Fitting a minibinder to the taurine transport substrate-binding protein of Corynebacterium

The chemical problem at this site is that polar and nonpolar groups lie close together. Serines, glutamines and charged side chains share helices and loops with alanine, proline and leucine, so a binder has to cover greasy surface without stranding the hydrogen-bonding groups beside it. The target is the substrate-binding protein of a Corynebacterium taurine transport system, and the binder is a mostly helical protein of 91 residues. All structures here are models, and every change in binding comes from computation rather than experiment.

Target sequence: MNARSLTAALLASAGVLLTGCVGTPASEYEQRTNAECPVEPTEAAGEVRLGYQVILGTELYVRDRGLAEACMPNADLRWIRFPTGQDVVQGLASDSIDLGFLGSTPSAKALSEPLSLDVVIPRVSAVIGDTEALVAKDDSVDTITDLRGGRIAVPYSSTAHYSLLNALRSAGMDPTQDVELVNLSPDALPAAWQSDEIDAAYVWDPVRAFLAESGHIVLTSTDVAEAGAPTYNFTLAARGWVEENTELVQTWLDLQDWAAQVRRDDPEEFAQGNANEAQLSVEETLYQLDGLHIVGGAEQLEQLRGVPEALERTSAFLAGEREVAAPLSSEDAYDAVFFMEGR

Starting binder: MELTEEEFIQLGLQLYLNDPGTMAAAMDIADEAAESDDVEEFKDYSDSHLLSALALLSLKAKKSDEEEAEKYEEAMEVIIELLEERGIEFR

Structure prediction before any mutation:
């Protein structure tokens, strides 16, 4: 019974992604299945295993509207949800996915010793701002130093983790001595918060906003960026897969750039697609989207040129925190960026 | 418990990414196993450390040319033998 039920649940999980018919409004389902590709579609075939997170942006919009399937009608597309960027890295490492979107911190860890995965960054999706923040429960916590001796939850190996470590160090605190770090994924944070197991959390939207309903913001990743430690969201892909599937990659990048333009031209439409995926209202989604800078197509080349320095800075900090074995060399950081021909 | 390559890479990386001490131990084991085929040298490491080292060695082998990959694969056999003695099976 249980073994057969688990097997059926796993197979039905592939088909249960289709139980979106139960939880998905009929109009949304019909739009998704009838989508038209808004860019030049490709006839290229191949398997495309997409690792994603519930993080507001162009990727969720494209997923919700079924646009990748419309633009790549001959590809075998599969969307695989991960709770953190660390899990996306595990998916790339084990060859369970071909590409994913994740933060700059797990990307730097993936590229750095000892992991040294053979992956590339073809796109900067966003610059992280107020959407990611340190939230504290007790009104008496005004600054991060007020959390000394406290329990701070954070998804390990995330941009939130990197920002938290930077903020602690900047405040003259030792992350290993002055606080108790608790590794919790965003999915686990609401329960731990409500059961009073943690005093604060560093996390991104939509979970950040949920925690802030009963807590308050102590500092944000905007504050950390202004202090010299900006964080980003990237696309990260297996190098071999990218090199073998350049037409699919080109179409994916074109579609993401188009979706970034929708964010500017029709923000309510963009927010609706994200709201469906994040289970938020459009108004909540519009507010949270203001907490990050979605990088448009015209901006991509400039942002990509900055990625090697961002990787070097990030990996150097992580090496000092013993989160990676050594900083990325300038050569390896440069070689990690993929410049698509004609972009 | 019986693990495929995909499964032990995922498990070993999960263990590695959640604990800096596991990272350091896994790197040490991986380097030592590349230099020694004596299973007794590694018997005092935890299952977590050995699984993390196995994942690292597998990733190194995948990135290497055929001759260097064989070195890492031989090191993996040392770790696998020890883990099998502890009741962990591999495919």
């Amino acid at each position: 019974m249980n073994a057969r039920s688990l097997t059926a649940a796993l197979l039905a999980s592939a088909g249960v992604l289709l139980t979106g018919c139960v939880g998905t409004p009929a109009s949304e389902y019909e739009q998704r299945t009838n989508a038209e590709c808004p860019v030049e579609p490709t006839e290229a075939a191949g398997e495309v295993r997409l690792g994603y997170q519930v993080i507001l942006g162009t990727e969720l919009y494209v997923r919700d509207r079924g646009l990748a399937e419309a633009c790549m009608p001959n590809a075998d597309l599969r969307w695989i949800r991960f709770p953190t960027g660390q899990d996306v890295v595990q998916g790339l490492a084990s060859d369970s996915i071909d590409l994913g979107f994740l933060g700059s911190t797990p990307s730097a860890k993936a590229l750095s010793e000892p992991l040294s995965l053979d992956v590339v960054i073809p796109r900067v999706s966003a610059v992280i701002g107020d959407t990611e923040a340190l939230v504290a429960k007790d009104d008496s916590v005004d600054t991060i130093t007020d959390l000394r001796g406290g329990r701070i939850a954070v998804p390990y190996s995330s941009t939130a983790h990197y920002s938290l470590l930077n903020a602690l160090r900047s405040a003259g605190m030792d992350p290993t001595q002055d606080v108790e770090l608790v590794n919790l994924s965003p999915d686990a944070l609401p329960a731990a918060w409500q059961s009073d197991e943690i005093d604060a959390a560093y996390v991104w939207d939509p979970v950040r906003a949920f925690l802030a309903e009963s807590g308050h913001i102590v500092l944000t990743s905007t504050d950390v960026a202004e202090a010299g430690a900006p964080t980003y969201n990237f696309t990260l892909a297996a190098r071999g897969w990218v090199e073998e599937n350049t037409e699919l990659v080109q179409t994916w990048l074109d579609l993401q750039d188009w979706a970034a333009q929708v964010r500017r031209d029709d923000p309510e439409e963009f927010a609706q697609g994200n709201a469906n995926e994040a289970q938020l209202s459009v108004e909540e989604t519009l507010y949270q989207l203001d907490g990050l800078h979605i990088v448009g197509g015209a901006e991509q080349l400039e942002q990509l040129r900055g990625v090697p320095e961002a990787l070097e800075r990030t990996s150097a900090f992580l090496a000092g925190e013993r989160e990676v074995a050594a900083p990325l060399s300038s050569e390896d950081a440069y070689d990690a960026v993929f410049f698509m021909e004609g972009r | 418990m019986e693990l495929t390559e995909e499964e032990f890479i995922q498990l070993g990386l999960q263990l590695y990414l959640n604990d800096p001490g596991t990272m350091a131990a896994a790197m040490d084991i991986a380097d030592e196993a590349a230099e020694s085929d004596d299973v007794e040298e590694f018997k005092d490491y935890s299952d977590s450390h050995l699984l993390s080292a196995l994942a690292l060695l597998s990733l190194k082998a995948k990135k290497s040319d055929e001759e260097e990959a064989e070195k890492y694969e031989e090191a993996m056999e040392v770790i696998i033998e020890l883990l099998e003695e502890r009741g962990i099976e591999f495919r």

At the start, the binder's first helix runs along the target from Ser96 and Ser94 to Gln90 and Gln86, also reaching Pro114, Leu115 and Asn183. Its second helix meets the target's Pro114 and the loop from Glu323 to Ala325, and its fourth lies against Ala93, Pro114, Ser116 and Leu117. Each variant is compared with the parent, meaning the best design up to that point.

The first variant combines Glu6→Asn and Leu59→Ala, and predicted binding stays about the same. In the first helix, Glu6 hydrogen-bonds to the target's Ser96, while Asn6 finds no lasting partner. In the fourth, Leu59 rests on the target's Ala93 and Leu117, whereas Ala59 meets Pro114 in a shifted pose. The binder's Leu13 and Leu17 also trade glutamine contacts for the target's Pro114 and Leu115, so gains may offset losses. Neither edit is kept.

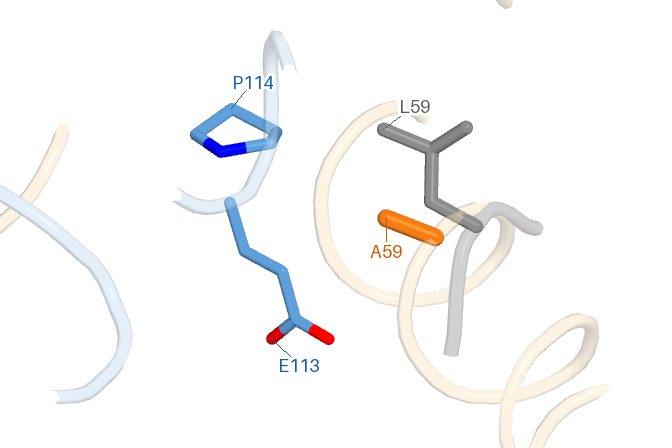
Leu59→Ala near the target's Glu113 and Pro114, with the old binder laid onto the new pose, the old side chain gray, the new one orange and target residues blue. Each close-up shows one of several predicted models, with close polar atoms joined by dashes; a bond that most other predictions lack is treated as absent in the text.

Glu6→Asp leaves the modelled interface about level with the parent's. The shorter acid drops the hydrogen bond to the target's Ser96, and the binder's Ile9 comes away from Ser94. Apparently that hydrogen bond contributes little. The parent stays.

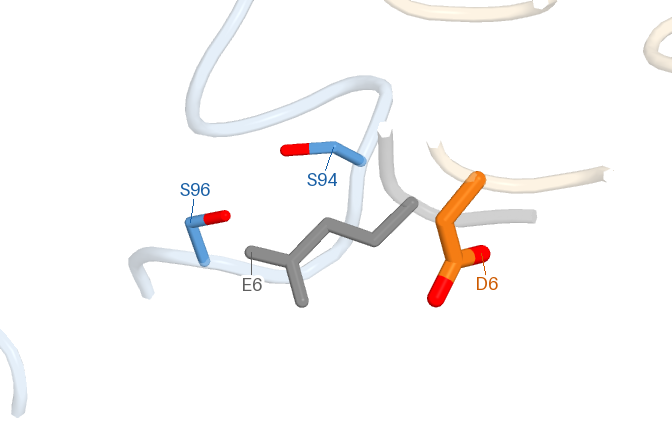
Glu6→Asp beside the target's Ser94 and Ser96.

Glu6→Lys is predicted to strengthen binding greatly. In place of the bond to Ser96, the lysine lies against the target's Ser94 and hydrogen-bonds to the backbone of Asp95. Its long chain and terminal amine suit that job, since a carboxylate cannot donate to a backbone carbonyl. These contacts seem to outweigh any repulsion from the target's nearby Arg49. This variant becomes the parent.

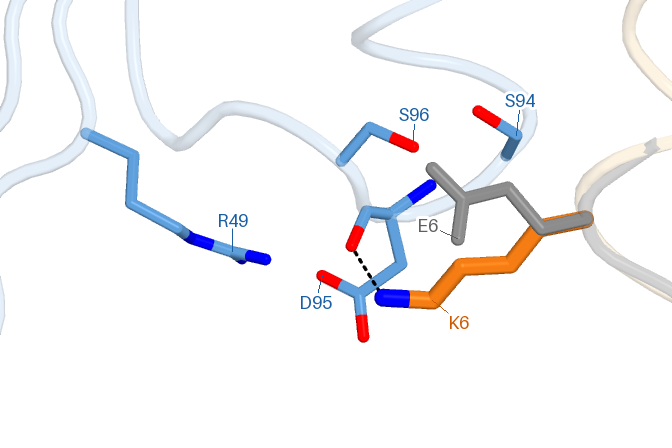
Glu6→Lys with the target's Arg49, Ser94, Asp95 and Ser96, the old binder laid onto the new pose.

With Tyr16→Leu, the modelled interface deteriorates sharply. The tyrosine, on the first helix, sits against the target's Pro114 and Leu115, but leucine only grazes Lys109 and Leu115. The pose moves, and despite some new contacts, the binder's Lys6 loses the target's Asp95 and Ile9 leaves Ala93. Aromatic rings stack well on proline, and a branched chain probably cannot offer the same reach or flat face. The parent keeps tyrosine.

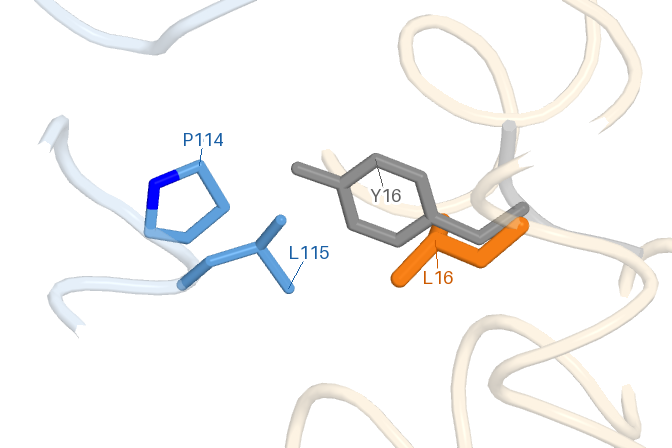
Tyr16→Leu next to the target's Pro114 and Leu115.

Together, Glu7→Thr and Lys62→Pro are predicted to weaken binding severely. Binder position 7 has no persistent target contact either way, and Lys62 only brushes the target's Ala93 and Ser94, which proline no longer does. Elsewhere, the binder's Leu13 and Met23 lose the target's Leu115 and Pro114. Proline lacks the backbone NH that a helix needs, so it may distort the fourth helix, though the two edits are not tested separately. Both are dropped.

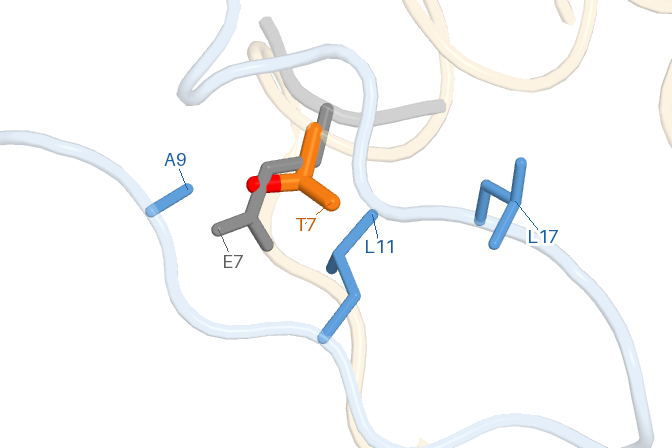
Glu7→Thr, shown with the target's Ala9, Leu11 and Leu17.

Gln10→Leu also brings a large fall in predicted binding. Leucine still lies against the target's Gln90 and Ser94, but it cannot make the glutamine's hydrogen bonds to Ser94 and Ser96. Farther along the first helix, the binder's Leu17 and Asn18 lose hydrogen bonds to the target's Ser157 and Gln86. The serine hydroxyls likely need a polar partner here, and the edit is discarded.

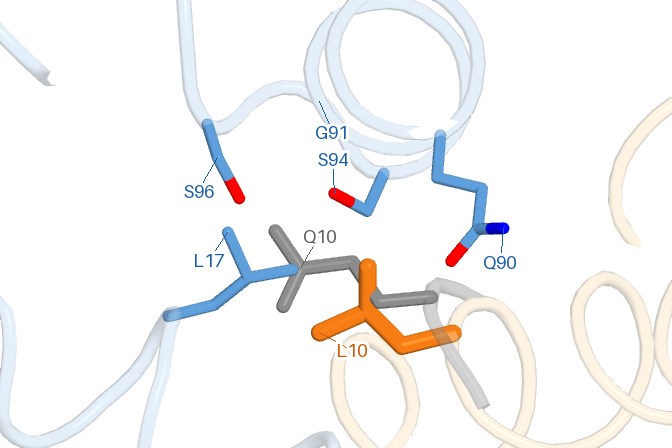
Gln10→Leu among the target's Gln90, Gly91, Ser94 and Ser96.

Lys6→Gly is predicted to weaken binding. With no side chain, the position makes only glancing contact with the target's Ser94 and loses the bond to the Asp95 backbone. Escaping the like charge of the target's Arg49 evidently does not compensate, and glycine may also loosen the helix. Lysine stays.

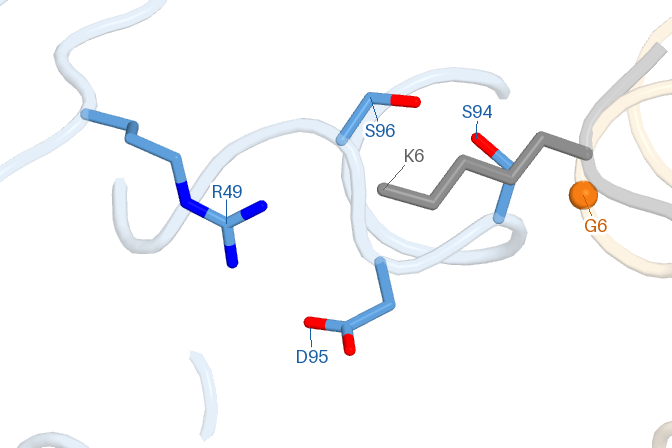
Lys6→Gly with the target's Arg49, Ser94, Asp95 and Ser96.

After Ile9→Asp, the modelled interface deteriorates badly. Isoleucine covers the target's Ala93 and Ser94, while aspartate holds no stable contact. The pose shifts, adding contacts around the binder's Tyr16 and Leu17 but breaking the hydrogen bonds from Lys6 to the target's Asp95 and from Gln10 to Ser94. The likely cause is that a carboxylate is costly to strip of water and gains nothing against an alanine methyl group. The parent is retained.

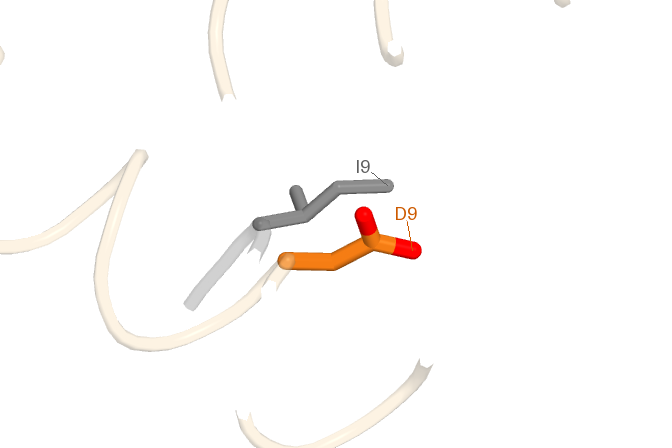
Ile9→Asp, with the old binder laid onto the new pose and no target residue close enough to draw.

Leu15→Ile makes no real difference to predicted binding. Although this position is on the first helix, neither isomer stays in contact with the target, so the altered branching presumably goes unnoticed at the interface. It is not carried forward.

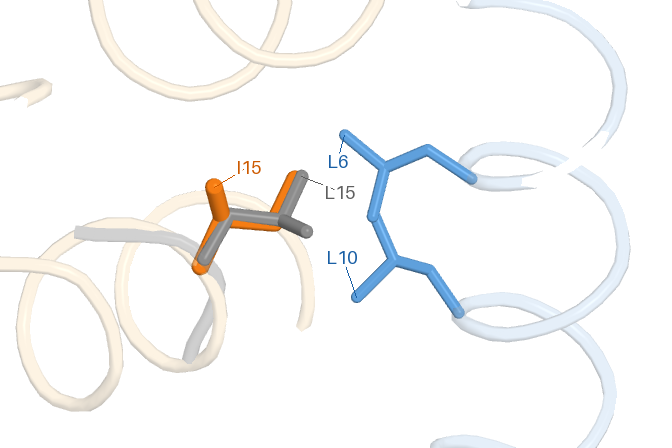
Leu15→Ile, shown with the target's Leu6 and Leu10.

For Leu3→Tyr, the modelled interface is again essentially unchanged. The position lies in a short strand near the binder's N terminus, and the ring finds no more of a regular partner on the target than leucine does. The parent keeps Leu3.

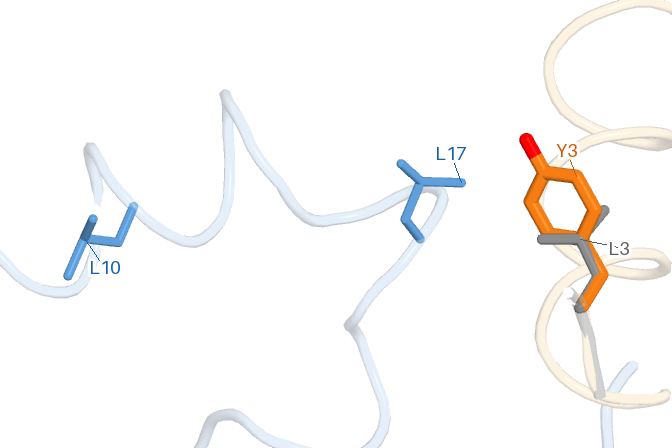
Leu3→Tyr, shown with the target's Leu10 and Leu17.

Ser48→Asp is predicted to be about neutral. This fourth-helix serine just skims the target's Leu6, and aspartate skims Met1 instead. A new charge seems tolerable at such a marginal contact, but the edit is not adopted.

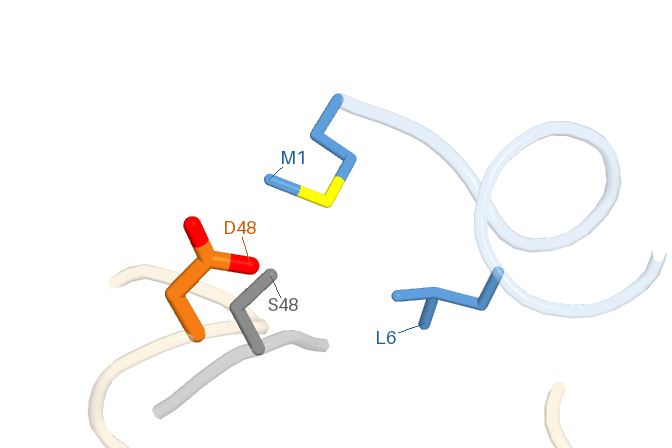
Ser48→Asp near the target's Met1 and Leu6.

The pair Lys6→Arg and Asn18→Asp is predicted to weaken binding. Arginine keeps the lysine's contacts, still near the target's Arg49, and adds a hydrogen bond to the Ser94 backbone. Asp18, on the first helix, holds on to the target's Asn183 but loses the asparagine's bond to Gln86. An amide both donates and accepts while a carboxylate only accepts, which could explain the decline, but the bulkier arginine could also be responsible. Neither edit is kept.

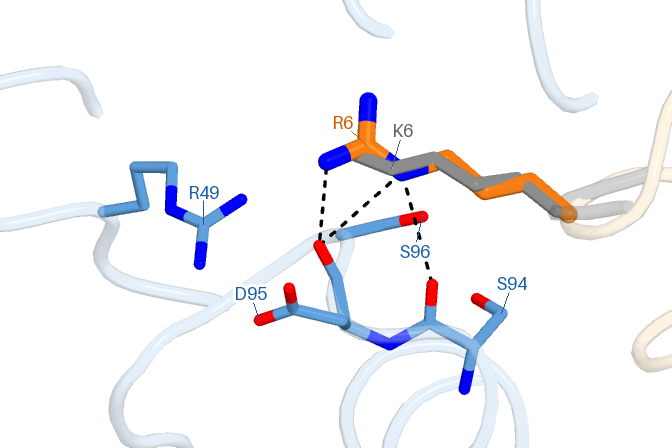
Lys6→Arg with the target's Arg49, Ser94, Asp95 and Ser96.

When Asn18→Ser is combined with Met23→Asn, the modelled interface deteriorates greatly. Ser18 retains only a backbone hydrogen bond with the target's Asn183. In the second helix, Met23 lies across the target's Pro114, Glu323 and Val324, and asparagine exchanges that packing for hydrogen bonds to Glu323 and the backbone of Arg322. The binder's Asp28 gains a salt bridge to Arg322, but Lys6 and Ile9 lose the target's Asp95 and Ala93. Polar contacts that compete with water may be poor payment for lost packing, although the cost cannot be divided between the edits. The parent stands.

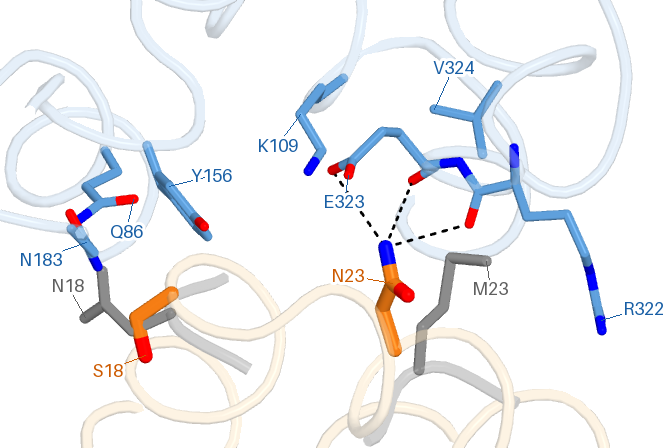
Met23→Asn and Asn18→Ser with target residues including Gln86, Asn183, Arg322, Glu323 and Val324.

Gln10→Glu with Leu17→Phe is predicted to strengthen binding. Glutamate preserves the hydrogen bonds to the target's Ser94 and Ser96. Leu17 touches the target's Gln86 and Lys109 and has a backbone hydrogen bond with Ser157; phenylalanine gives up that bond but spreads over Gln86, Val89, Gln90, Lys109, Leu115 and Ser157. As the pose shifts, the binder's Lys60 forms a salt bridge with the target's Glu113, and Met23 leaves Pro114 and Val324. Fuller packing by the ring is a plausible explanation, but a carboxylate is also a good acceptor for serine hydroxyls, and no variant isolates either edit. Both pass into the new parent.

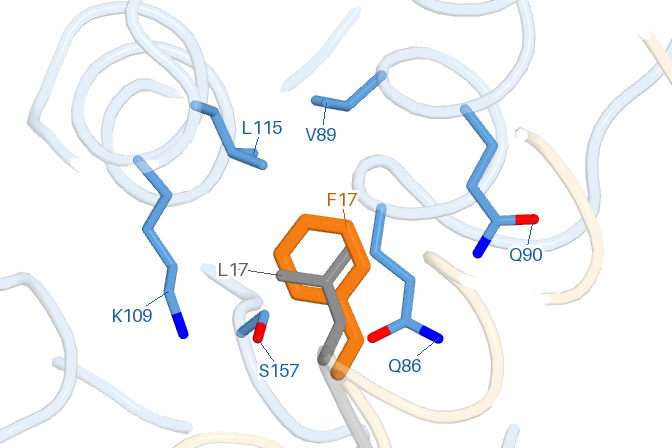
Leu17→Phe among the target's Gln86, Val89, Gln90, Lys109, Leu115 and Ser157.

With Leu13→Val, the modelled interface improves. In this parent, the first helix's Leu13 contacts the target's Gln90, while the smaller valine touches Leu115 as well. The pose adjusts, restoring the backbone hydrogen bond between the binder's Phe17 and the target's Ser157 and returning Met23 to Pro114 and Val324. In exchange, Phe17 leaves Gln90, the Lys60 salt bridge breaks and the binder's Lys63 stops packing against the target's Ser116. Less bulk one turn from the phenylalanine may let the helix seat better. The edit is kept.

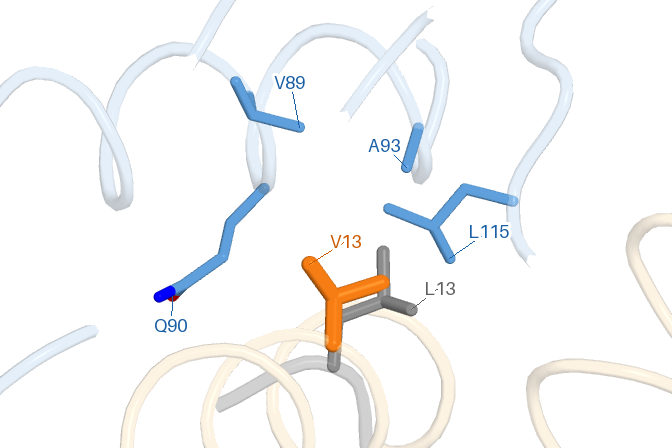
Leu13→Val with the target's Val89, Gln90, Ala93 and Leu115, the old binder laid onto the new pose.

That last variant is the best overall. It carries Glu6→Lys, Gln10→Glu, Leu13→Val and Leu17→Phe, its interface is modelled with confidence, and its predicted binding is far stronger than the starting design's.

Final binder: MELTEKEFIELGVQLYFNDPGTMAAAMDIADEAAESDDVEEFKDYSDSHLLSALALLSLKAKKSDEEEAEKYEEAMEVIIELLEERGIEFR

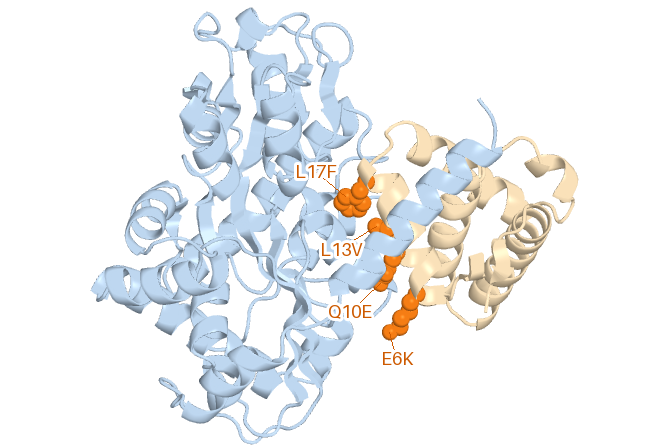
The whole final complex, with the target pale blue, the binder pale orange and side chains that differ from the start as orange spheres.

The predictions favor an interface carried mainly by the binder's first helix. Facing the target's Ser94 to Ser96, they favor lysine at position 6 to reach the Asp95 backbone, a nonpolar residue at 9 over Ala93, and glutamate or glutamine at 10 for the serine hydroxyls. Farther along, they favor compact valine at 13, an aromatic ring at 16 against the target's Pro114 and Leu115, and phenylalanine at 17 (tested only with Glu10) reaching Val89, Pro106 and Lys109. On evidence from paired edits, Asn18 is worth keeping for the target's Gln86 and Asn183, as is Met23 for Pro114 and Val324. The binder's Met27, Leu56, Leu59 and Lys63 complete the modelled interface, while the edits tried at 3, 15 and 48 matter little. The models argue against glycine at 6, an acid at 9, leucine at 10 or 16 and, less certainly, proline in the fourth helix.